# Side-chain changes in a minibinder against a bacterial response regulator

The starting design was a helical minibinder of 66 residues, which lay with its third and fourth helices against a bacterial response regulator.

Target sequence: MAESPHVLIVDDSARMVALLKRWLERADFRVTGVTTIQEAFAFLDNHVTDWVITDVMLPTGDGMDILERARVQQPGAKVVVMTAFGSQATRQRALSLGAYAFLSKPFSSQALLAILTRSADAADSS

Starting binder sequence: PNFDYAISKADTKEAFLKVYNLILNEAKEKGDEDAIAMMKKYFEIVKDASVERRKNLLQFMSDLLD

This is the structural model for those sequences.
Amino acid sequence: MAESPHVLIVDDSARMVALLKRWLERADFRVTGVTTIQEAFAFLDNHVTDWVITDVMLPTGDGMDILERARVQQPGAKVVVMTAFGSQATRQRALSLGAYAFLSKPFSSQALLAILTRSADAADSS
Amino acid sequence: PNFDYAISKADTKEAFLKVYNLILNEAKEKGDEDAIAMMKKYFEIVKDASVERRKNLLQFMSDLLD
Repeated sequence: MAESPHVLIVDDSARMVALLKRWLERADFRVTGVTTIQEAFAFLDNHVTDWVITDVMLPTGDGMDILERARVQQPGAKVVVMTAFGSQATRQRALSLGAYAFLSKPFSSQALLAILTRSADAADSS
Repeated sequence: PNFDYAISKADTKEAFLKVYNLILNEAKEKGDEDAIAMMKKYFEIVKDASVERRKNLLQFMSDLLD
């Protein structure tokens, strides 16, 4: 029996983590939420995930480092990068590092779920 | 309360502000201080942005209270 897909959420706002967790659990994802880059690194080093959703701008570090760590530790995982303050340059850097998608905060639950439930074309066309 | 109709009609800055305050007041009535703070943060980011960005905020706010 296949297990539900797992998502690691990394955002320094506990409320944002709780919101995204609620949205994804309602859609039958298994979810782990963390609020620091150190917790994200520990998870990626010790546990398997199918998805990573990370903020770029963390008080504890740079979410691009989480993207890069995931590429090394869990090359099968798809990484979604989110930020309130993204530029075109930030988007291009995330995609060049292998991000699956890029989301500008704020976004709806429908926008997030569309990315996680479609294998092609999702966030790049928005 | 369902805000979908009001969000769909929020095509001007005036309509956007009315719907923003409607949803914000719902958060205040619930006493959801974390939601209120988050709504105000993202309002400052998108208040002068495109219609699409502003409607994304309103939908996010609605989802936050759901």

On the binder's third helix, M38 rested against target R15 and M16, Y42 against M16, K105 and P106, and I45 against A84 and F85. From the fourth helix, L57 met target P106, F60 covered M16, L19 and P106, and L64 lay on R15 and L19. Polar links included salt bridges from binder D32 to target R15 and from binder D66 to target R26.

All structures and binding changes here were computed, and none was confirmed by measurement. Each candidate was built from and compared with the parent sequence, meaning the best design up to that point.

## 1. Position 19

The first candidate changed V to T at position 19, and the predicted effect was neutral. This second-helix position had no steady contact with the target, with or without the added hydroxyl. The parent sequence stayed.

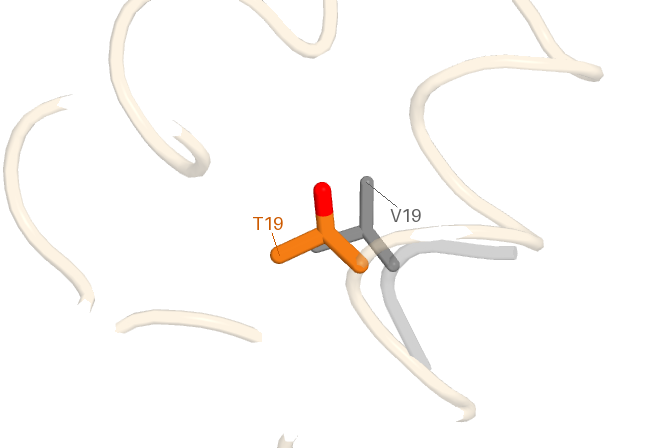
V to T at binder position 19, with the old side chain gray and the new one orange; target residues, blue in these close-ups, are too distant to appear here. In every panel, a dashed line is a polar contact in that particular model; the description keeps to bonds found in a majority of the models.

## 2. Position 56

Changing N to A at position 56 was predicted to stabilize the complex greatly. On the fourth helix, N56 had only grazed target P106, whereas A56 packed against F107. A methyl group probably suited this nonpolar surface better than an amide, which is costly to strip of water, and alanine also favors helices. This candidate became the parent sequence.

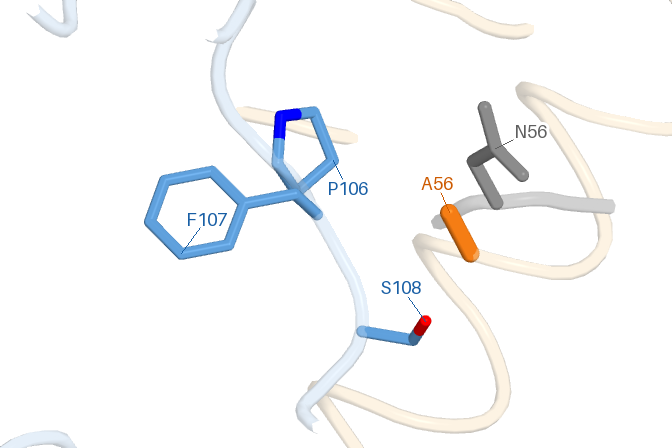
N to A at binder position 56, beside target P106, F107 and S108.

## 3. Positions 60 and 64

Together, F to Y at position 60 and L to P at position 64 were predicted to impair binding severely. Binder F60 had covered target M16, L19 and P106, while L64 had packed on R15 and L19 and hydrogen-bonded to R15 through the backbone. The candidate had no reliable placement on the target. A buried hydroxyl or a proline distorting the helix could each have been responsible, and both changes were dropped.

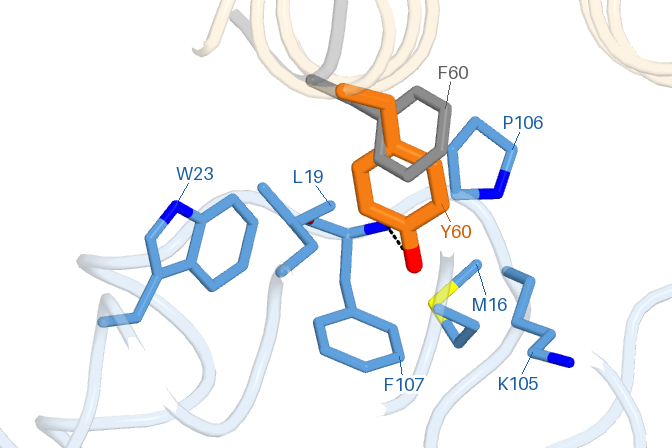
F to Y at binder position 60, among target M16, L19, W23 and K105 to F107.

## 4. Positions 60 and 64

The next candidate combined F to V at position 60 with L to F at position 64, which was computed to be unfavorable. Binder V60 touched target W23 instead of M16, L19 and P106. F64 kept its links to target R15 but traded L19 for M16.

Elsewhere, binder A56 and Q59 gained contacts with target S108 and S109, while binder M38, Y42 and D63 lost packing on R15, M16 and W23, respectively. The interface appeared to have shifted, with the new ring failing to make up for the old. The pair was discarded.

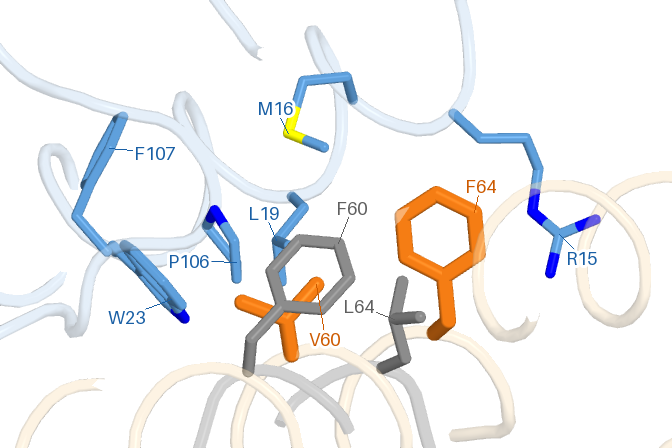
F to V at binder position 60 and L to F at 64, with target R15, M16, L19, W23, P106 and F107.

## 5. Position 57

For L to Q at position 57, the predicted effect was strongly negative. Both side chains packed on target P106, so the contacts alone did not explain it. A polar amide was plausibly a poor partner for proline's hydrocarbon ring. Leucine stayed.

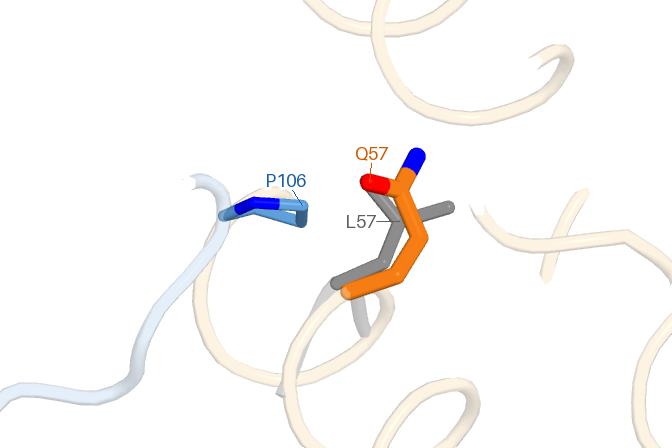
L to Q at binder position 57, next to target P106.

## 6. Position 34

Changing D to N at position 34 left predicted binding about the same. On the third helix, D34 had only brushed target R15, and N34 packed against it. The negative charge seemed dispensable, but the closer contact brought no clear gain, and the change was not kept.

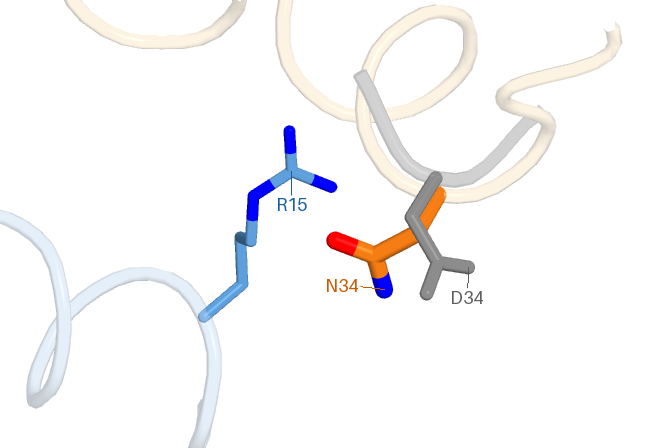
D to N at binder position 34, near target R15.

## 7. Positions 32 and 38

Pairing D to E at position 32 with M to K at position 38 was predicted to destabilize the complex greatly. Binder D32 had formed a salt bridge from its loop to target R15, and M38 had lain against R15 and M16. No convincing bound arrangement emerged. Lysine may have repelled the arginine, or the longer acid may have fitted poorly. Neither change was retained.

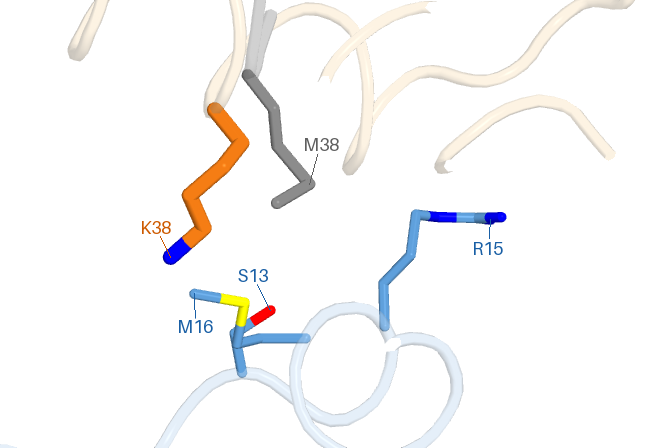
M to K at binder position 38, with target S13, R15 and M16.

## 8. Position 14

The change from E to A at position 14 was computed to be neutral. Neither side chain at this second-helix site engaged the target steadily, and the parent sequence stood.

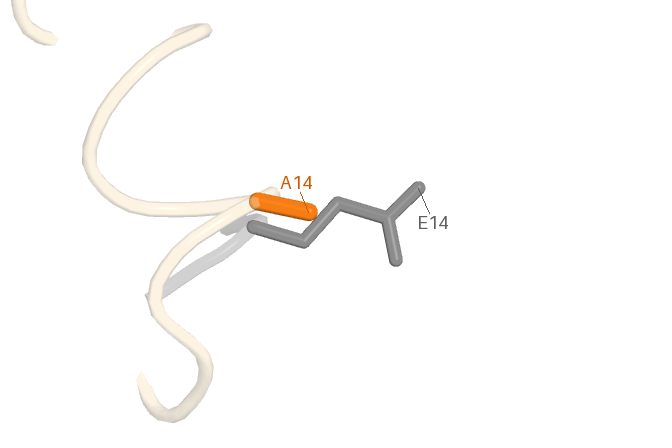
E to A at binder position 14, with no target residue close enough to draw.

## 9. Position 1

With P to M at position 1, predicted binding was essentially unchanged. The binder's first residue made no lasting target contact in either form, and proline remained.

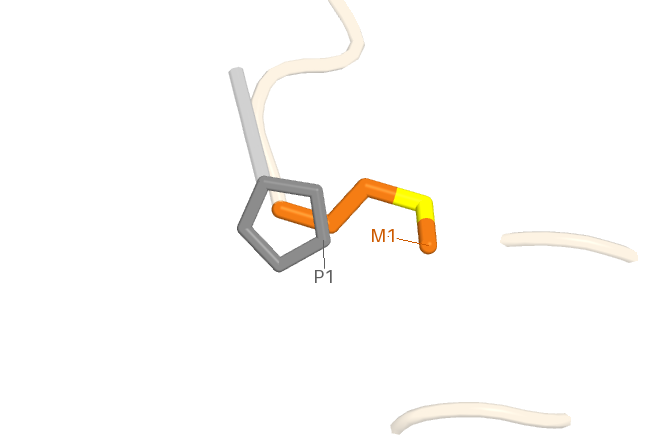
P to M at binder position 1, with no target residue nearby.

## 10. Position 66

Changing D to A at position 66 had no clear predicted effect. In the parent sequence, this terminal aspartate only skimmed target R26, while A66 made a backbone hydrogen bond to target R22. The acid apparently contributed little. The change was set aside.

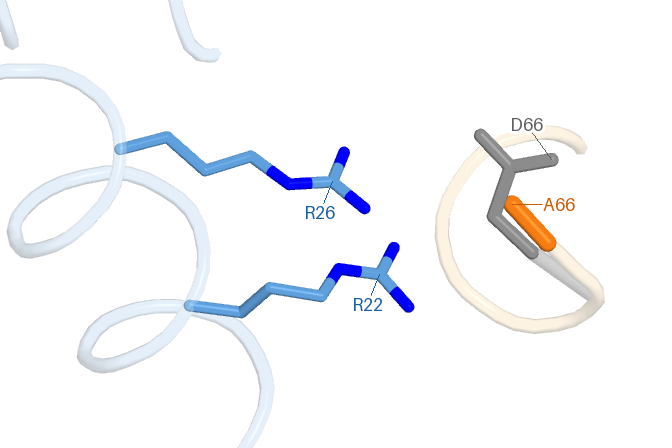
A close-up of D to A at binder position 66, with target R22 and R26.

## 11. Position 35

A to T at position 35 was computed to be highly unfavorable. On the third helix, A35 had lightly touched target R15, whereas T35 had no steady contact. Binder L64 lost its backbone hydrogen bond to R15, A56 left target F107, and D63 exchanged a hydrogen bond to target W23 for one to the S109 backbone. These scattered effects suggested that extra bulk had disturbed how the binder sat. Alanine was kept.

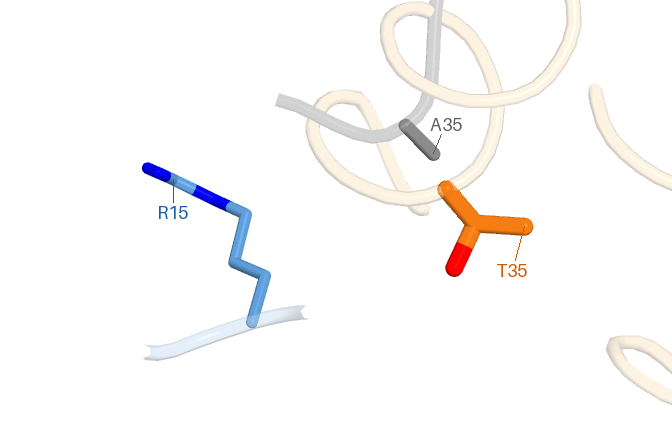
A to T at binder position 35, beside target R15.

## 12. Positions 3 and 34

Combining F to Y at position 3 with D to T at position 34 was predicted to improve binding. Position 3, on the first helix, had no steady target contact before or after. Binder T34 packed on target R15, which D34 had merely brushed.

That contact may have helped, but N34 had also packed there without a clear gain. Neither change was tested alone, so the credit belonged to the pair. Both joined A56 in the new parent sequence.

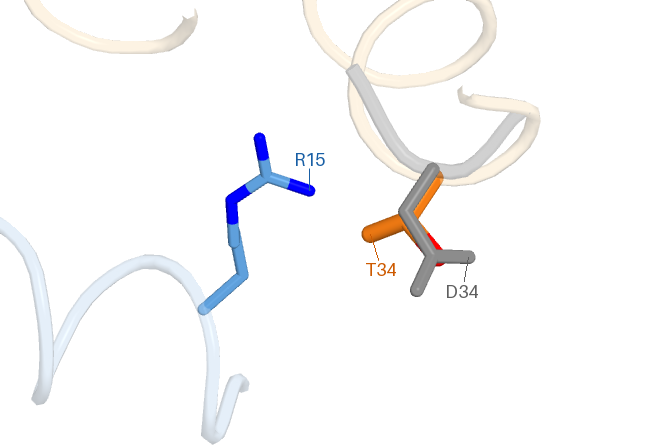
D to T at binder position 34, next to target R15.

## 13. Position 29

The predicted effect of E to R at position 29 was negligible. The charge reversal fell on the second helix, where neither residue held a target contact, and it was not carried forward.

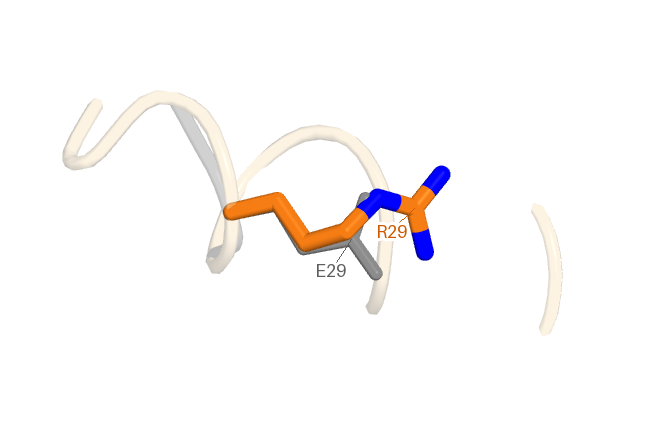
E to R at binder position 29, with no target residue in range.

## 14. Positions 35 and 60

A candidate with A to R at position 35 and F to V at position 60 was predicted to impair binding sharply. Binder R35 put a positive charge close to target R15. V60 touched target L19 and W23 but gave up M16 and P106.

Binder T34 and M38 came off R15, and M38 also left M16, while binder A56 and Q59 found new contacts around target S108, S109 and W23. Repulsion and the missing ring may both have pulled the interface out of place. The parent sequence was retained.

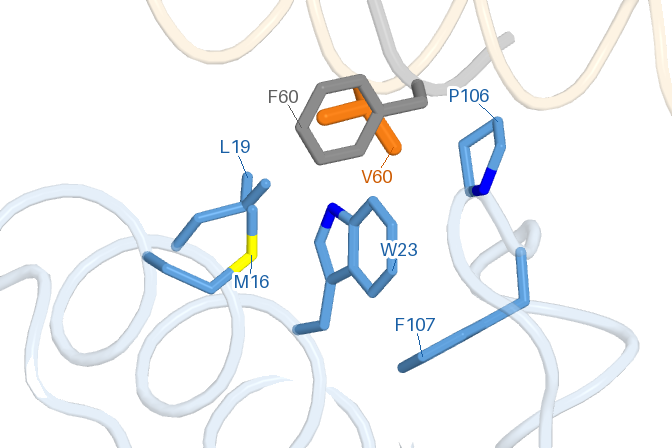
F to V at binder position 60, among target M16, L19, W23, P106 and F107.

## 15. Positions 59 and 64

For Q to N at position 59 with L to N at position 64, the predicted effect was strongly negative. Binder Q59 had packed on target S108, which the shorter N59 scarcely reached. N64 hydrogen-bonded to target R15 but lacked leucine's packing against it. A polar link apparently could not replace the lost packing, although the two changes' shares were unknown. Both were dropped.

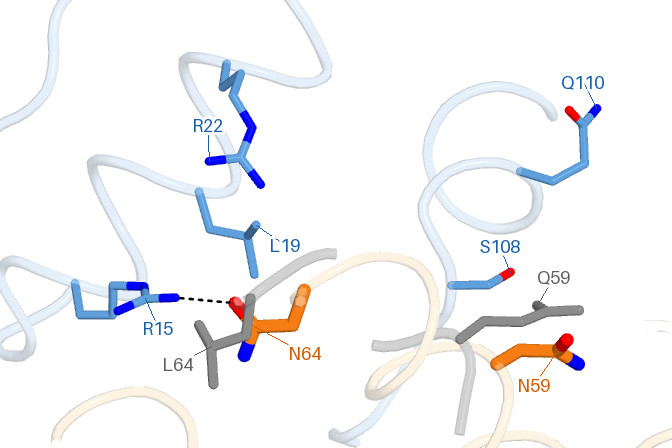
L to N at binder position 64 and Q to N at 59, with target R15, L19, R22, S108 and Q110.

## 16. Position 35

Changing A to Q at position 35 was predicted to destabilize the complex markedly. Like alanine, Q35 only grazed target R15, but binder L64 again lost its backbone hydrogen bond to that arginine. Every larger residue tried here had accompanied a large predicted loss, suggesting limited room whatever the charge. Alanine stayed.

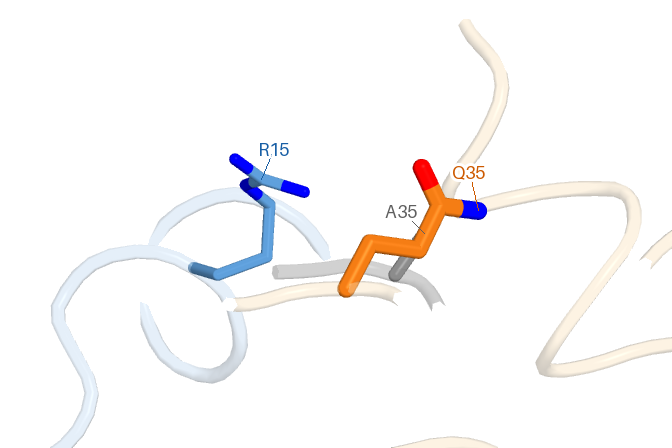
A to Q at binder position 35, near target R15.

## 17. Positions 32 and 42

D to E at position 32, together with Y to H at position 42, was computed to be very unfavorable. Binder D32 had paired with target R15, and Y42 had spanned M16, K105 and P106. The candidate could not be placed with confidence. The smaller, more polar histidine may have covered that patch poorly, though E32 had now appeared in both this case and candidate 7. Neither change was kept.

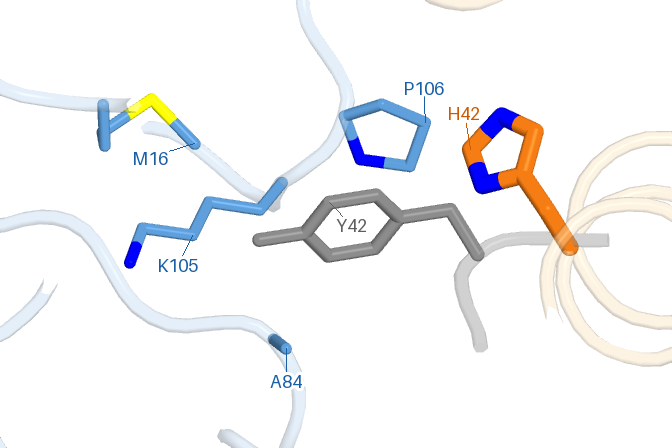
Y to H at binder position 42, laid onto the parent sequence's pose, with target M16, A84, K105 and P106.

## 18. Positions 45 and 57

Changing I to L at position 45 and L to I at position 57 was predicted to impair binding. Binder L45 still met target A84 and F85, and I57 still met P106, so the contacts offered no explanation. Side-chain branching may have mattered at one or both sites. The parent sequence stood.

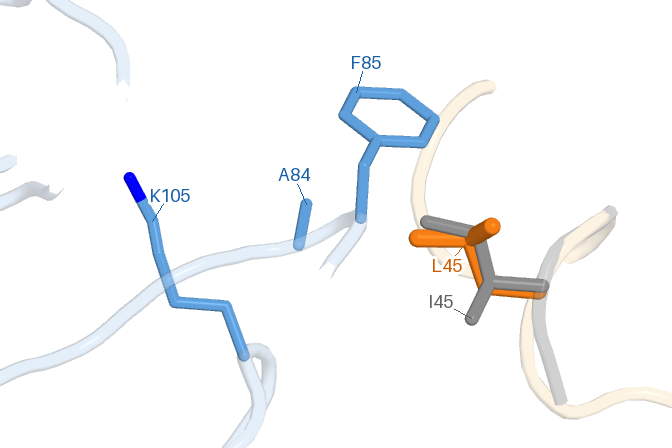
I to L at binder position 45, with target A84, F85 and K105.

## 19. Positions 57 and 64

With L to V at position 57 and L to E at position 64, the predicted effect was severely negative. The two leucines had packed on target P106 and R15, respectively, and without them no dependable binding arrangement was found. Valine may have been too short, and glutamate's possible attraction to R15 did not rescue the pair. Both changes were discarded.

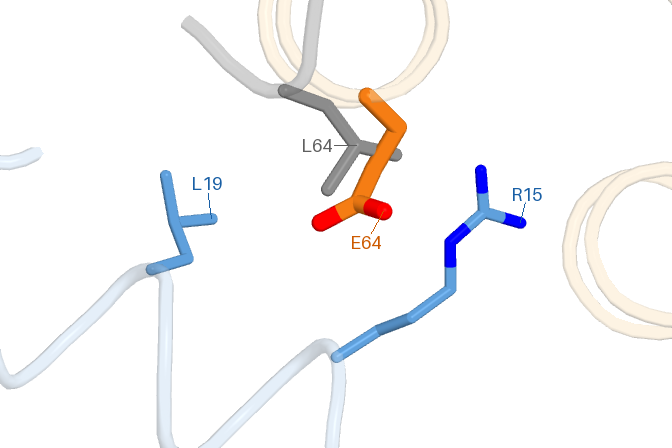
L to E at binder position 64, beside target R15 and L19.

## The resulting design

The best design was candidate 12, carrying N to A at position 56, F to Y at position 3 and D to T at position 34. It was predicted to bind far better than the start, with a confidently modelled interface.

Final binder sequence: PNYDYAISKADTKEAFLKVYNLILNEAKEKGDETAIAMMKKYFEIVKDASVERRKALLQFMSDLLD

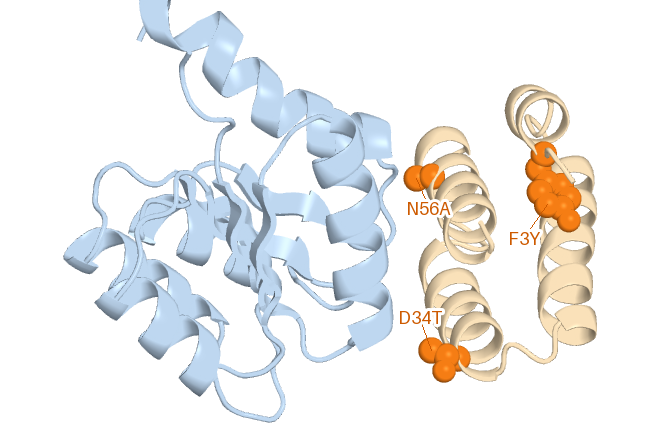
The whole final complex, with the target pale blue, the binder pale orange and the side chains that differ from the start as orange spheres.

## What this target wants from a binder

The predictions favored nonpolar and aromatic cover over target M16, L19 and P106, supplied by binder M38, Y42, L57 and F60, with I45 on target A84 and F85. Among these, only position 57 was tested alone, and it preferred leucine to glutamine. Alanine at position 56 gave the clearest predicted gain, although its contact with target F107 was not evident in the final model.

Around target R15, the favored arrangement was a salt bridge from binder D32, a small A35, and packing from T34, M38 and L64. T34 was supported only together with Y3. Along the rim, binder R53 hydrogen-bonded to the backbone of target S104 and P106, Q59 rested on S108, and D63 linked to R22 and W23.

The predictions argued against enlarging position 35 or making position 57 polar. On the evidence of paired changes, they also disfavored positive charge near target R15, lengthening binder D32, and replacing Y42, F60 or L64. The changes tried at binder positions 1, 14, 19, 29 and 66 made little predicted difference.